A histidine on one strand of the target lies at the site studied here, among tyrosines, aliphatic side chains and scattered charges. The target is a DUF4296 domain-containing protein from Bacteroidota, and the binder is a nanobody. All structures and binding effects come from a computer model's assessment, not from experiment.

Target: MKKALVVGLVLLSVVSCNKETPVEKSISNYVQTSFKDPSSYEKISIAVLDTVTVAKKIKTYEDRGVSHEQFDNEPKDKFLYYTISHKYRANNSFGALMIYDDIVSMDKDLKITGSHSVDE

Starting nanobody: QVQLVESGGGLVQPGGSLRLSCAASGFTGDLFAVGWYRQAPGKQRELVARFIEGGRIKYADSVKGRFTISGDNAKNTVYLQMNSLKPEDTAVYYCNAVEWNWNGPGKSYTYWGQGTQVTVSS

Folding the sequences together gives this model.
Amino acid sequence: MKKALVVGLVLLSVVSCNKETPVEKSISNYVQTSFKDPSSYEKISIAVLDTVTVAKKIKTYEDRGVSHEQFDNEPKDKFLYYTISHKYRANNSFGALMIYDDIVSMDKDLKITGSHSVDE
Amino acid sequence: QVQLVESGGGLVQPGGSLRLSCAASGFTGDLFAVGWYRQAPGKQRELVARFIEGGRIKYADSVKGRFTISGDNAKNTVYLQMNSLKPEDTAVYYCNAVEWNWNGPGKSYTYWGQGTQVTVSS
């Protein structure tokens, strides 16, 4: 938890510098390399939601009624990832401008490990 | 091996209620979302309700206020409580889960149950 907590605090404090934060830079790079039409991209918001540990994940599974055997033998304070809210506008594959609401996961080095729409 | 097993479907009159159950187990990765979709004859499969990473719950506009997604840890079951049922709710209801893809962003593993039929007719 120490390293994850320290990174979380650094992410929050860097936002105050009127410069692109490390999280925002990682997402910007992902947009440029992975989006079909990066030139259509317009950021709405990027916010760190959580530092996710095994313990937090187990509680989420329990609250949802989902079995969690894959985590039962893991250290409970083990860091899994950061979760980030990423809201933006961009063209879909048909060229129509759409609003997207995604959850992004990042490892301890702020590399994106997953991205998925809350809508599908 | 991931298993999603639905139960609780059936025939009900308009205004009635049903509770669907999904036993969700066998995940080796990490869940992004778990919940319910439905598909009416001749229509695309559509979201009904889901739990989402970050503590969010999403409902389709057509079911808000009538349907509730919940979980029961003791029974390892995801529920969909469906109240005030309408003929338009007639569909096959599918339990769905999405796992994070550890090999890169933009990909995930999606799992579907076999479905349970809900029929709302007078």
């Amino acid at each position: 938890m120490k390293k994850a907590l320290v990174v979380g605090l650094v992410l929050l404090s860097v936002v105050s510098c009127n410069k692109e934060t490390p999280v925002e830079k990682s997402i910007s790079n992902y947009v440029q390399t992975s989006f079909k039409d990066p030139s259509s991209y317009e950021k709405i918001s990027i916010a760190v939601l959580d530092t996710v540990t095994v313990a937090k994940k187990i509680k989420t599974y329990e609250d949802r009624g989902v079995s969690h055997e894959q985590f039962d033998n893991e250290p409970k304070d083990k860091f899994l990832y950061y979760t980030i809210s990423h809201k933006y506008r961009a063209n879909n594959s048909f060229g129509a401008l759409m609003i997207y609401d995604d959850i992004v996961s990042m490892d301890k080095d702020l590399k994106i490990t997953g991205s998925h729409s809350v809508d599908e | 091996q991931v298993q999603l097993v639905e139960s609780g479907g059936g025939l009900v009159q308009p205004g009635g209620s049903l509770r669907l159950s999904c036993a969700a187990s066998g995940f080796t990765g990490d869940l992004f979302a778990v919940g319910w979709y439905r598909q009416a004859p001749g229509k695309q499969r559509e979201l009904v309700a889901r739990f989402i990473e970050g503590g969010r719950i999403k409902y389709a506009d057509s079911v808000k206020g009538r349907f509730t997604i919940s979980g029961d840890n003791a029974k390892n079951t995801v529920y969909l409580q469906m109240n005030s049922l309408k003929p338009e709710d007639t569909a096959v209801y599918y339990c769905n889960a999405v796992e994070w893809n550890w090999n890169g962003p933009g990909k995930s593993y999606t799992y579907w149950g076999q479905g349970t039929q809900v029929t709302v007719s007078s």

Numbering runs sequentially along each chain, without an antibody scheme. Each design is compared with the parent sequence, the best one so far.

## Design 1: I52W + K58I

With I52W + K58I, predicted affinity decreases sharply. In the parent's CDR2, Ile52 rests against target Val118 and Lys58 forms a salt bridge with target Asp119. The variant cannot be placed reliably. Added bulk at 52 or the lost charge at 58 could be responsible.

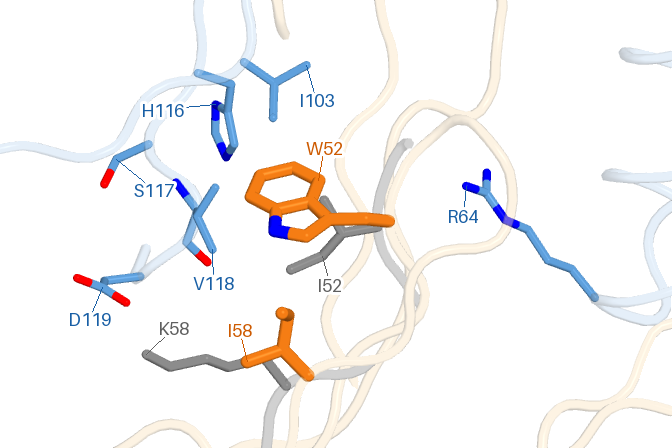
I52W + K58I near target Val118 and Asp119, with old side chains gray, new ones orange and target residues blue. Throughout, dashed lines are the polar contacts of just the one model drawn; the description keeps to bonds found in a majority of the models.

## Design 2: F32M + G104N

F32M + G104N brings a large decrease in predicted affinity. Phe32 in CDR1 lies against target Ile103, His116 and Ser117, while Gly104 in CDR3 only grazes target Thr113. No dependable pose emerges. Flexible methionine may replace a flat ring poorly, though the glycine edit could also matter.

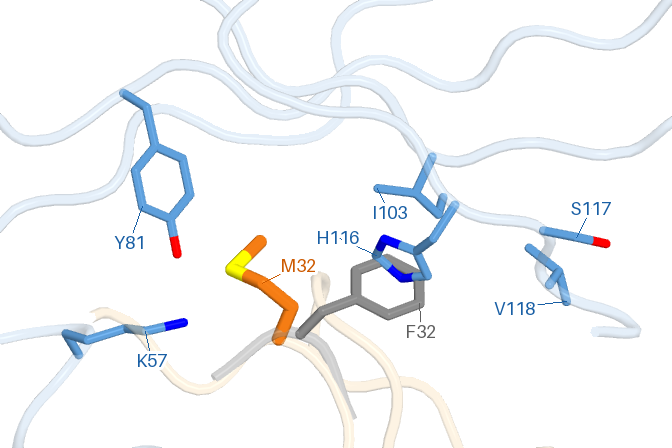
F32M beside target Ile103, His116 and Ser117.

## Design 3: R56I + W100L

Predicted affinity increases with R56I + W100L. In CDR2, position 56 gives up a salt bridge to target Asp101 and keeps only glancing contacts. In CDR3, Trp100 covers target Tyr81, Ile103, Ser105, Gly114 and Ser115, whereas Leu100 leans on target His116. Binder Trp102 now reaches Ser105 and Gly114, suggesting that the smaller leucine makes room for it. Neither edit is tested alone, and both enter the parent sequence.

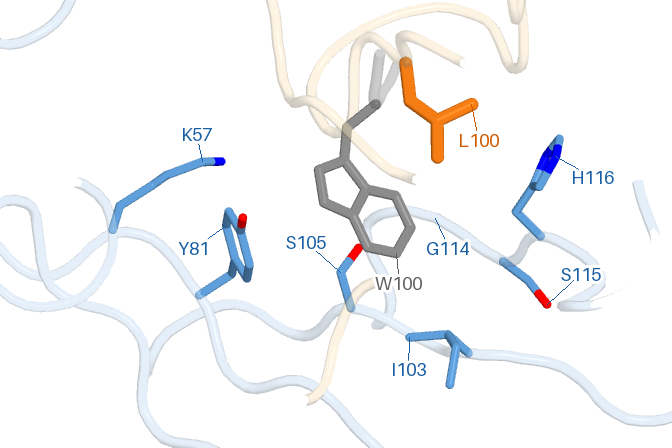
W100L among target Tyr81, Ile103, Ser105 and His116.

## Design 4: W102N

W102N alone decreases predicted affinity steeply. The parent's Trp102 spreads over target Tyr81, Ser105, Gly114 and Ser115, but asparagine holds no lasting contact. Binder Ala24 also loses target Val66 and Ser67. A small polar amide probably cannot replace the indole's broad surface.

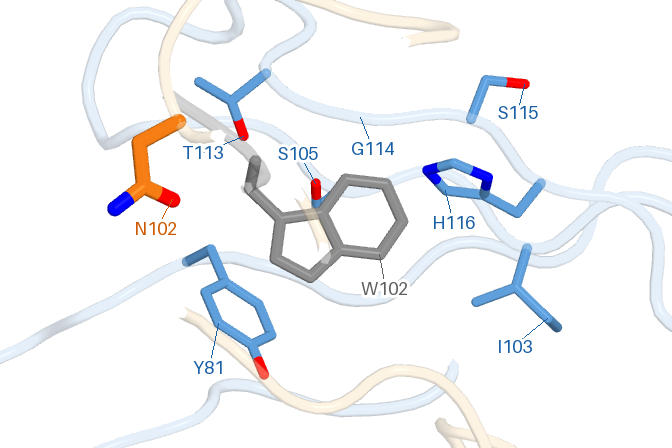
W102N near target Tyr81, Ser105, Gly114 and Ser115.

## Design 5: R50H + I52K

For R50H + I52K, predicted affinity decreases greatly. In the parent's CDR2, Arg50 hydrogen-bonds to the backbone of target Val118 and Glu120, and Ile52 packs against Val118. The model finds no convincing placement for the variant. Histidine may lack arginine's reach, and lysine would put a charge against a nonpolar neighbour.

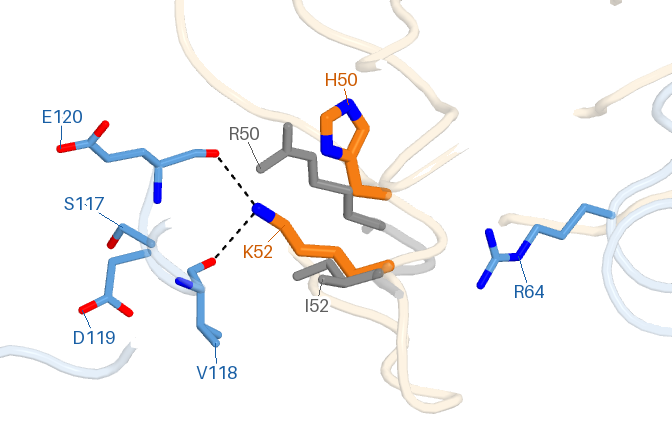
R50H + I52K near target Arg64, Val118 and Glu120.

## Design 6: V34L + G106R

V34L + G106R increases predicted affinity. Position 34 in CDR1 stays marginal to the interface. In CDR3, Gly106 has no persistent contact, but Arg106 lies along target Tyr81 and Thr113 and makes a backbone hydrogen bond with His116. Binder Asp30 and Glu53 gain hydrogen bonds to target Tyr81 and Thr83, respectively. Arginine's long side chain plausibly fills unused space, although its share is not isolated. Both edits are kept.

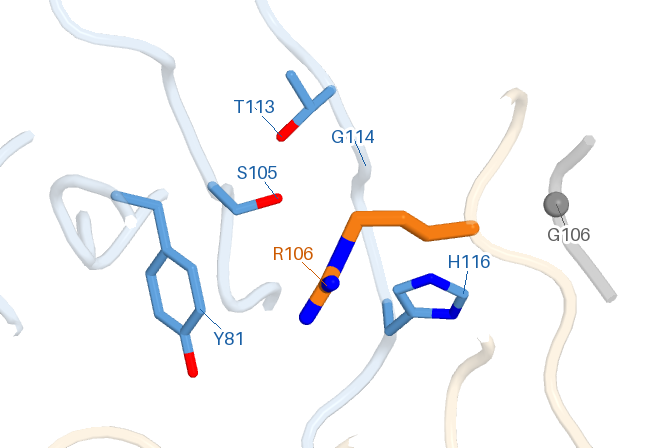
G106R beside target Tyr81, Thr113 and His116.

## Design 7: G54R

Predicted affinity decreases markedly with G54R. Gly54 in CDR2 only brushes target Leu49 and Thr83. Arginine packs against target Val52 and Thr83, pairs with Asp50 and hydrogen-bonds to Thr60. Meanwhile, binder Glu53 loses target Thr83 and Ile103, and Phe32 loses target Ser117. The new side chain seems to displace contacts worth more than its own.

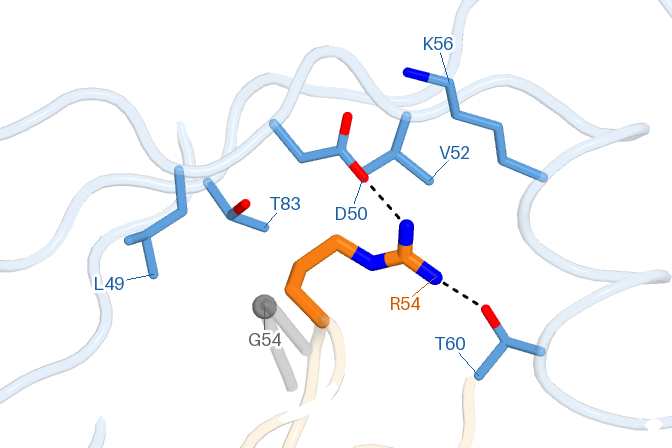
G54R among target Asp50, Val52, Thr60 and Thr83.

## Design 8: N103D

With N103D, predicted affinity increases. Neither asparagine nor aspartate at this CDR3 position engages the target consistently, but neighbouring Trp102 gains a hydrogen bond to target Gln70. The effect may be indirect, through loop shape or charge; the contacts do not settle it. Asp103 joins the parent sequence.

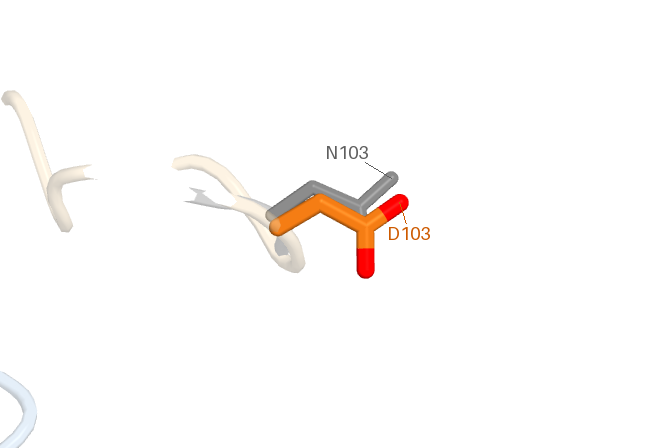
N103D, with no target residue close enough to be drawn.

## Design 9: F32L + G54H

F32L + G54H causes a steep decrease in predicted affinity. Leucine replaces the ring lying on target Ile103, His116 and Ser117, and histidine adds bulk near target Leu49 and Thr83. The pose becomes uncertain. Either edit could contribute, since both positions have featured in earlier losses.

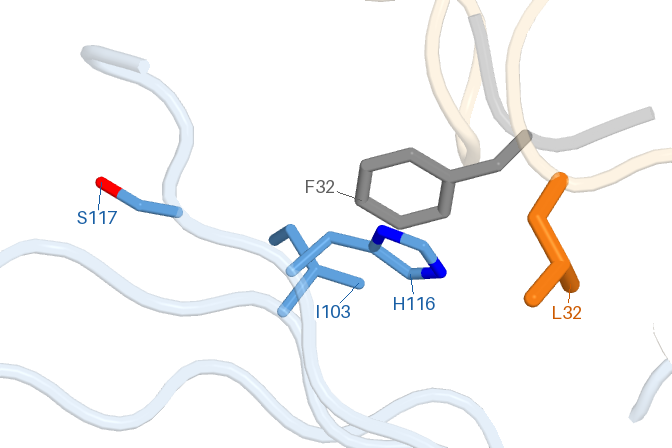
F32L beside target Ile103, His116 and Ser117.

## Design 10: T28I + L100Y

Under T28I + L100Y, predicted affinity decreases substantially. Position 28 in CDR1 skims target Gln70 either way. Tyr100 hydrogen-bonds to target His116 in place of leucine's packing, while binder Arg106 loses its backbone bond to that histidine and Phe32 loses target Ser117. The larger ring may crowd its neighbours, though the edit at 28 cannot be excluded.

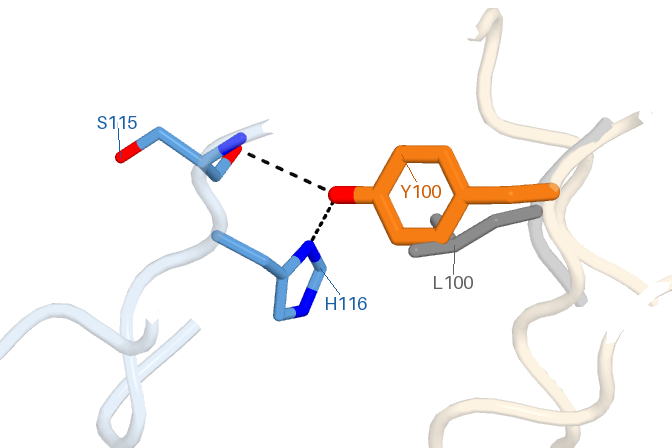
L100Y near target Ser115 and His116.

## Design 11: F27H + L100F

A large decrease in predicted affinity follows F27H + L100F. His27 in CDR1 keeps phenylalanine's contact with target Val66 and adds hydrogen bonds to Ser67. Phe100 covers target Gly114 as well as His116. However, binder Glu53 again loses target Thr83 and Ile103, and Phe32 loses target Ser117. Aromatic bulk at 100 may unsettle the surrounding fit, but it is never tested alone.

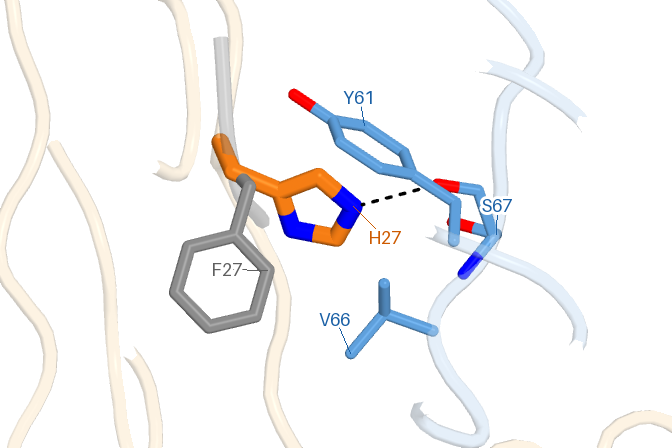
F27H near target Tyr61, Val66 and Ser67.

## Design 12: G29A + L31T

G29A + L31T decreases predicted affinity sharply. In the parent's CDR1, the Gly29 backbone hydrogen-bonds to target Tyr61 and Gln70, and Leu31 nestles against target Tyr61 and Val66. The variant has no trustworthy pose. Even a methyl group might disturb that close backbone approach, and threonine offers less nonpolar surface than leucine.

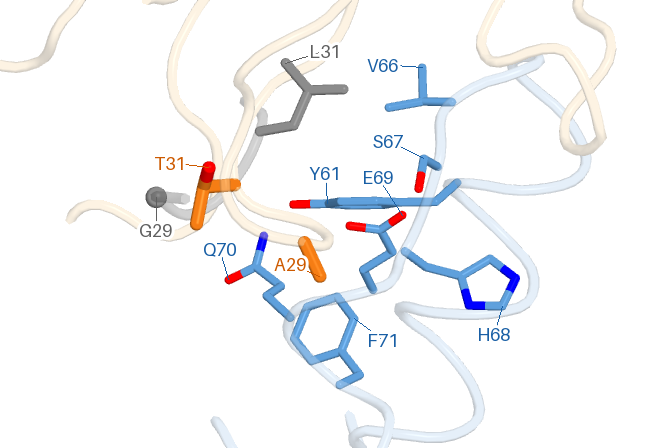
G29A + L31T, laid onto the earlier design's pose, near target Tyr61, Val66 and Gln70.

## Design 13: F32R

Predicted affinity decreases heavily with F32R alone. Arginine still touches target His116 and hydrogen-bonds to Ser105, but abandons phenylalanine's packing on Ile103 and Ser117. Binder Arg50, Glu53 and Arg106 also lose hydrogen bonds. This suggests that the site prefers a nonpolar ring, in keeping with the methionine and leucine variants.

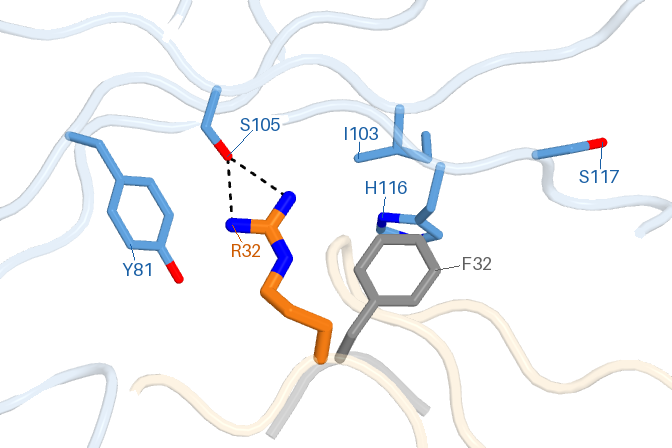
F32R among target Ile103, Ser105, His116 and Ser117.

## Design 14: G29T + L31N

With G29T + L31N, the decrease in predicted affinity is large. Threonine adds a branch where glycine approaches target Tyr61 and Gln70, and asparagine puts an amide where leucine meets target Tyr61 and Val66. The model cannot settle on a pose. Crowding or lost hydrophobic packing would fit both this design and design 12.

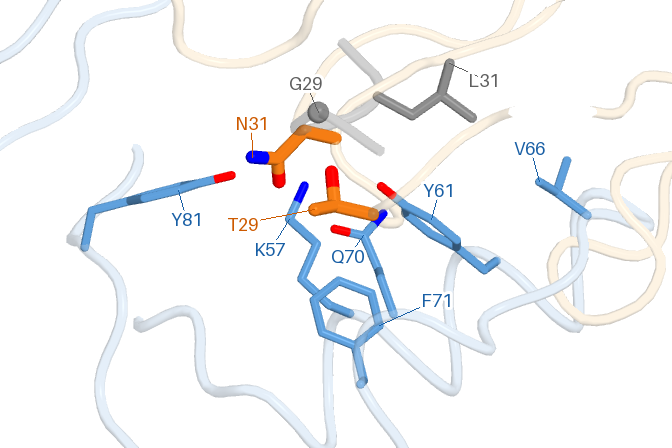
G29T + L31N, laid onto the earlier design's pose, near target Tyr61, Val66 and Gln70.

## Design 15: F27K + F51L

F27K + F51L decreases predicted affinity considerably. Phe27 rests on target Val66 and Phe51 in CDR2 on target Arg64, and neither replacement maintains a contact. The nanobody shifts, breaking backbone hydrogen bonds from binder Gly29 to target Gln70 and from Leu31 to target Tyr61. One or both rings probably help seat the binder.

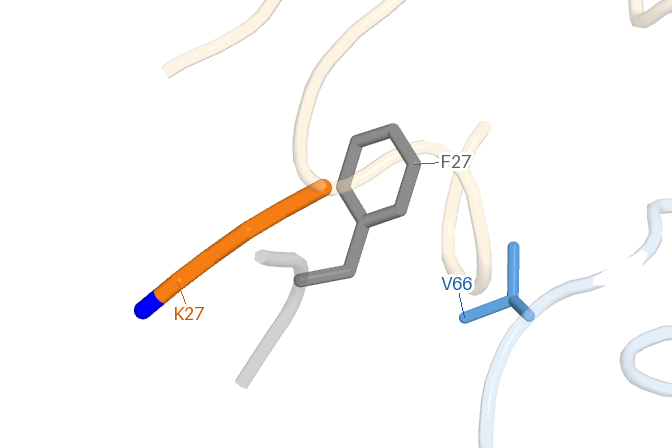
F27K beside target Val66.

## Design 16: F32V + R106S

For F32V + R106S, predicted affinity decreases strongly. Val32 retains only target His116, and Ser106 keeps none of arginine's contacts with target Tyr81, Thr113, Gly114 and His116. Binder Trp102 also loses its bond to target Gln70. Both replacements are probably too short to cover the same surface, and their effects cannot be separated.

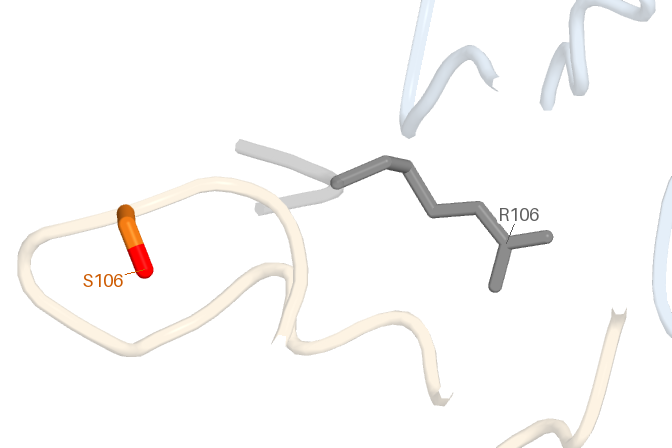
R106S, with the old binder laid onto the new pose and no target residue close enough to be drawn.

## What the target wants

Design 8 is the best overall, carrying V34L + R56I + W100L + N103D + G106R. Its predicted affinity is far above that of the start, and its interface is modelled with confidence.

Final nanobody: QVQLVESGGGLVQPGGSLRLSCAASGFTGDLFALGWYRQAPGKQRELVARFIEGGIIKYADSVKGRFTISGDNAKNTVYLQMNSLKPEDTAVYYCNAVELNWDGPRKSYTYWGQGTQVTVSS

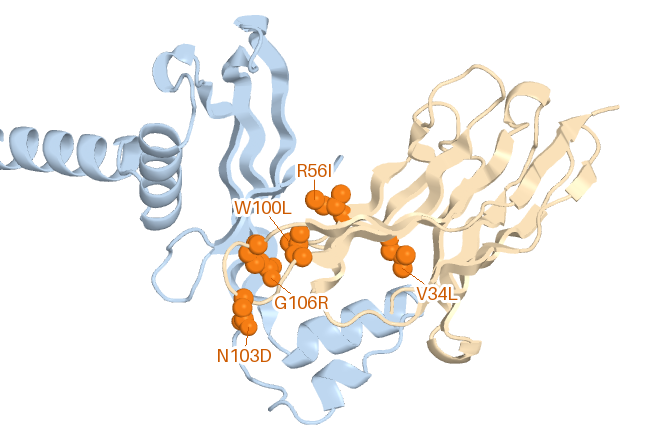
The final complex, with the target pale blue, the binder pale orange and side chains that differ from the start as orange spheres.

The predictions favor nonpolar cover around target His116, supplied by binder Phe32 and Leu100, with a long arginine at 106 lying along target Tyr81. They also favor a large aromatic at binder position 102, where tryptophan ends up against target Phe71 and Leu80, with aspartate next to it at 103. Around target Tyr61, Arg64 and Val66, the preferred binder keeps rings at 27 and 51, glycine at 29 and leucine at 31, though these are tested only in pairs.

Polar contacts complete the modelled interface. Binder Asp30 and Glu53 pair with target Lys57, Lys58 pairs with target Asp119, and Arg50 reaches the target backbone beside Ile52, which packs on target Val118.

The predictions argue against replacing Phe32, shrinking Trp102 or putting bulk at 54, and more tentatively against aromatics at 100. A new hydrogen bond or salt bridge is not expected to help if it costs the established fit nearby.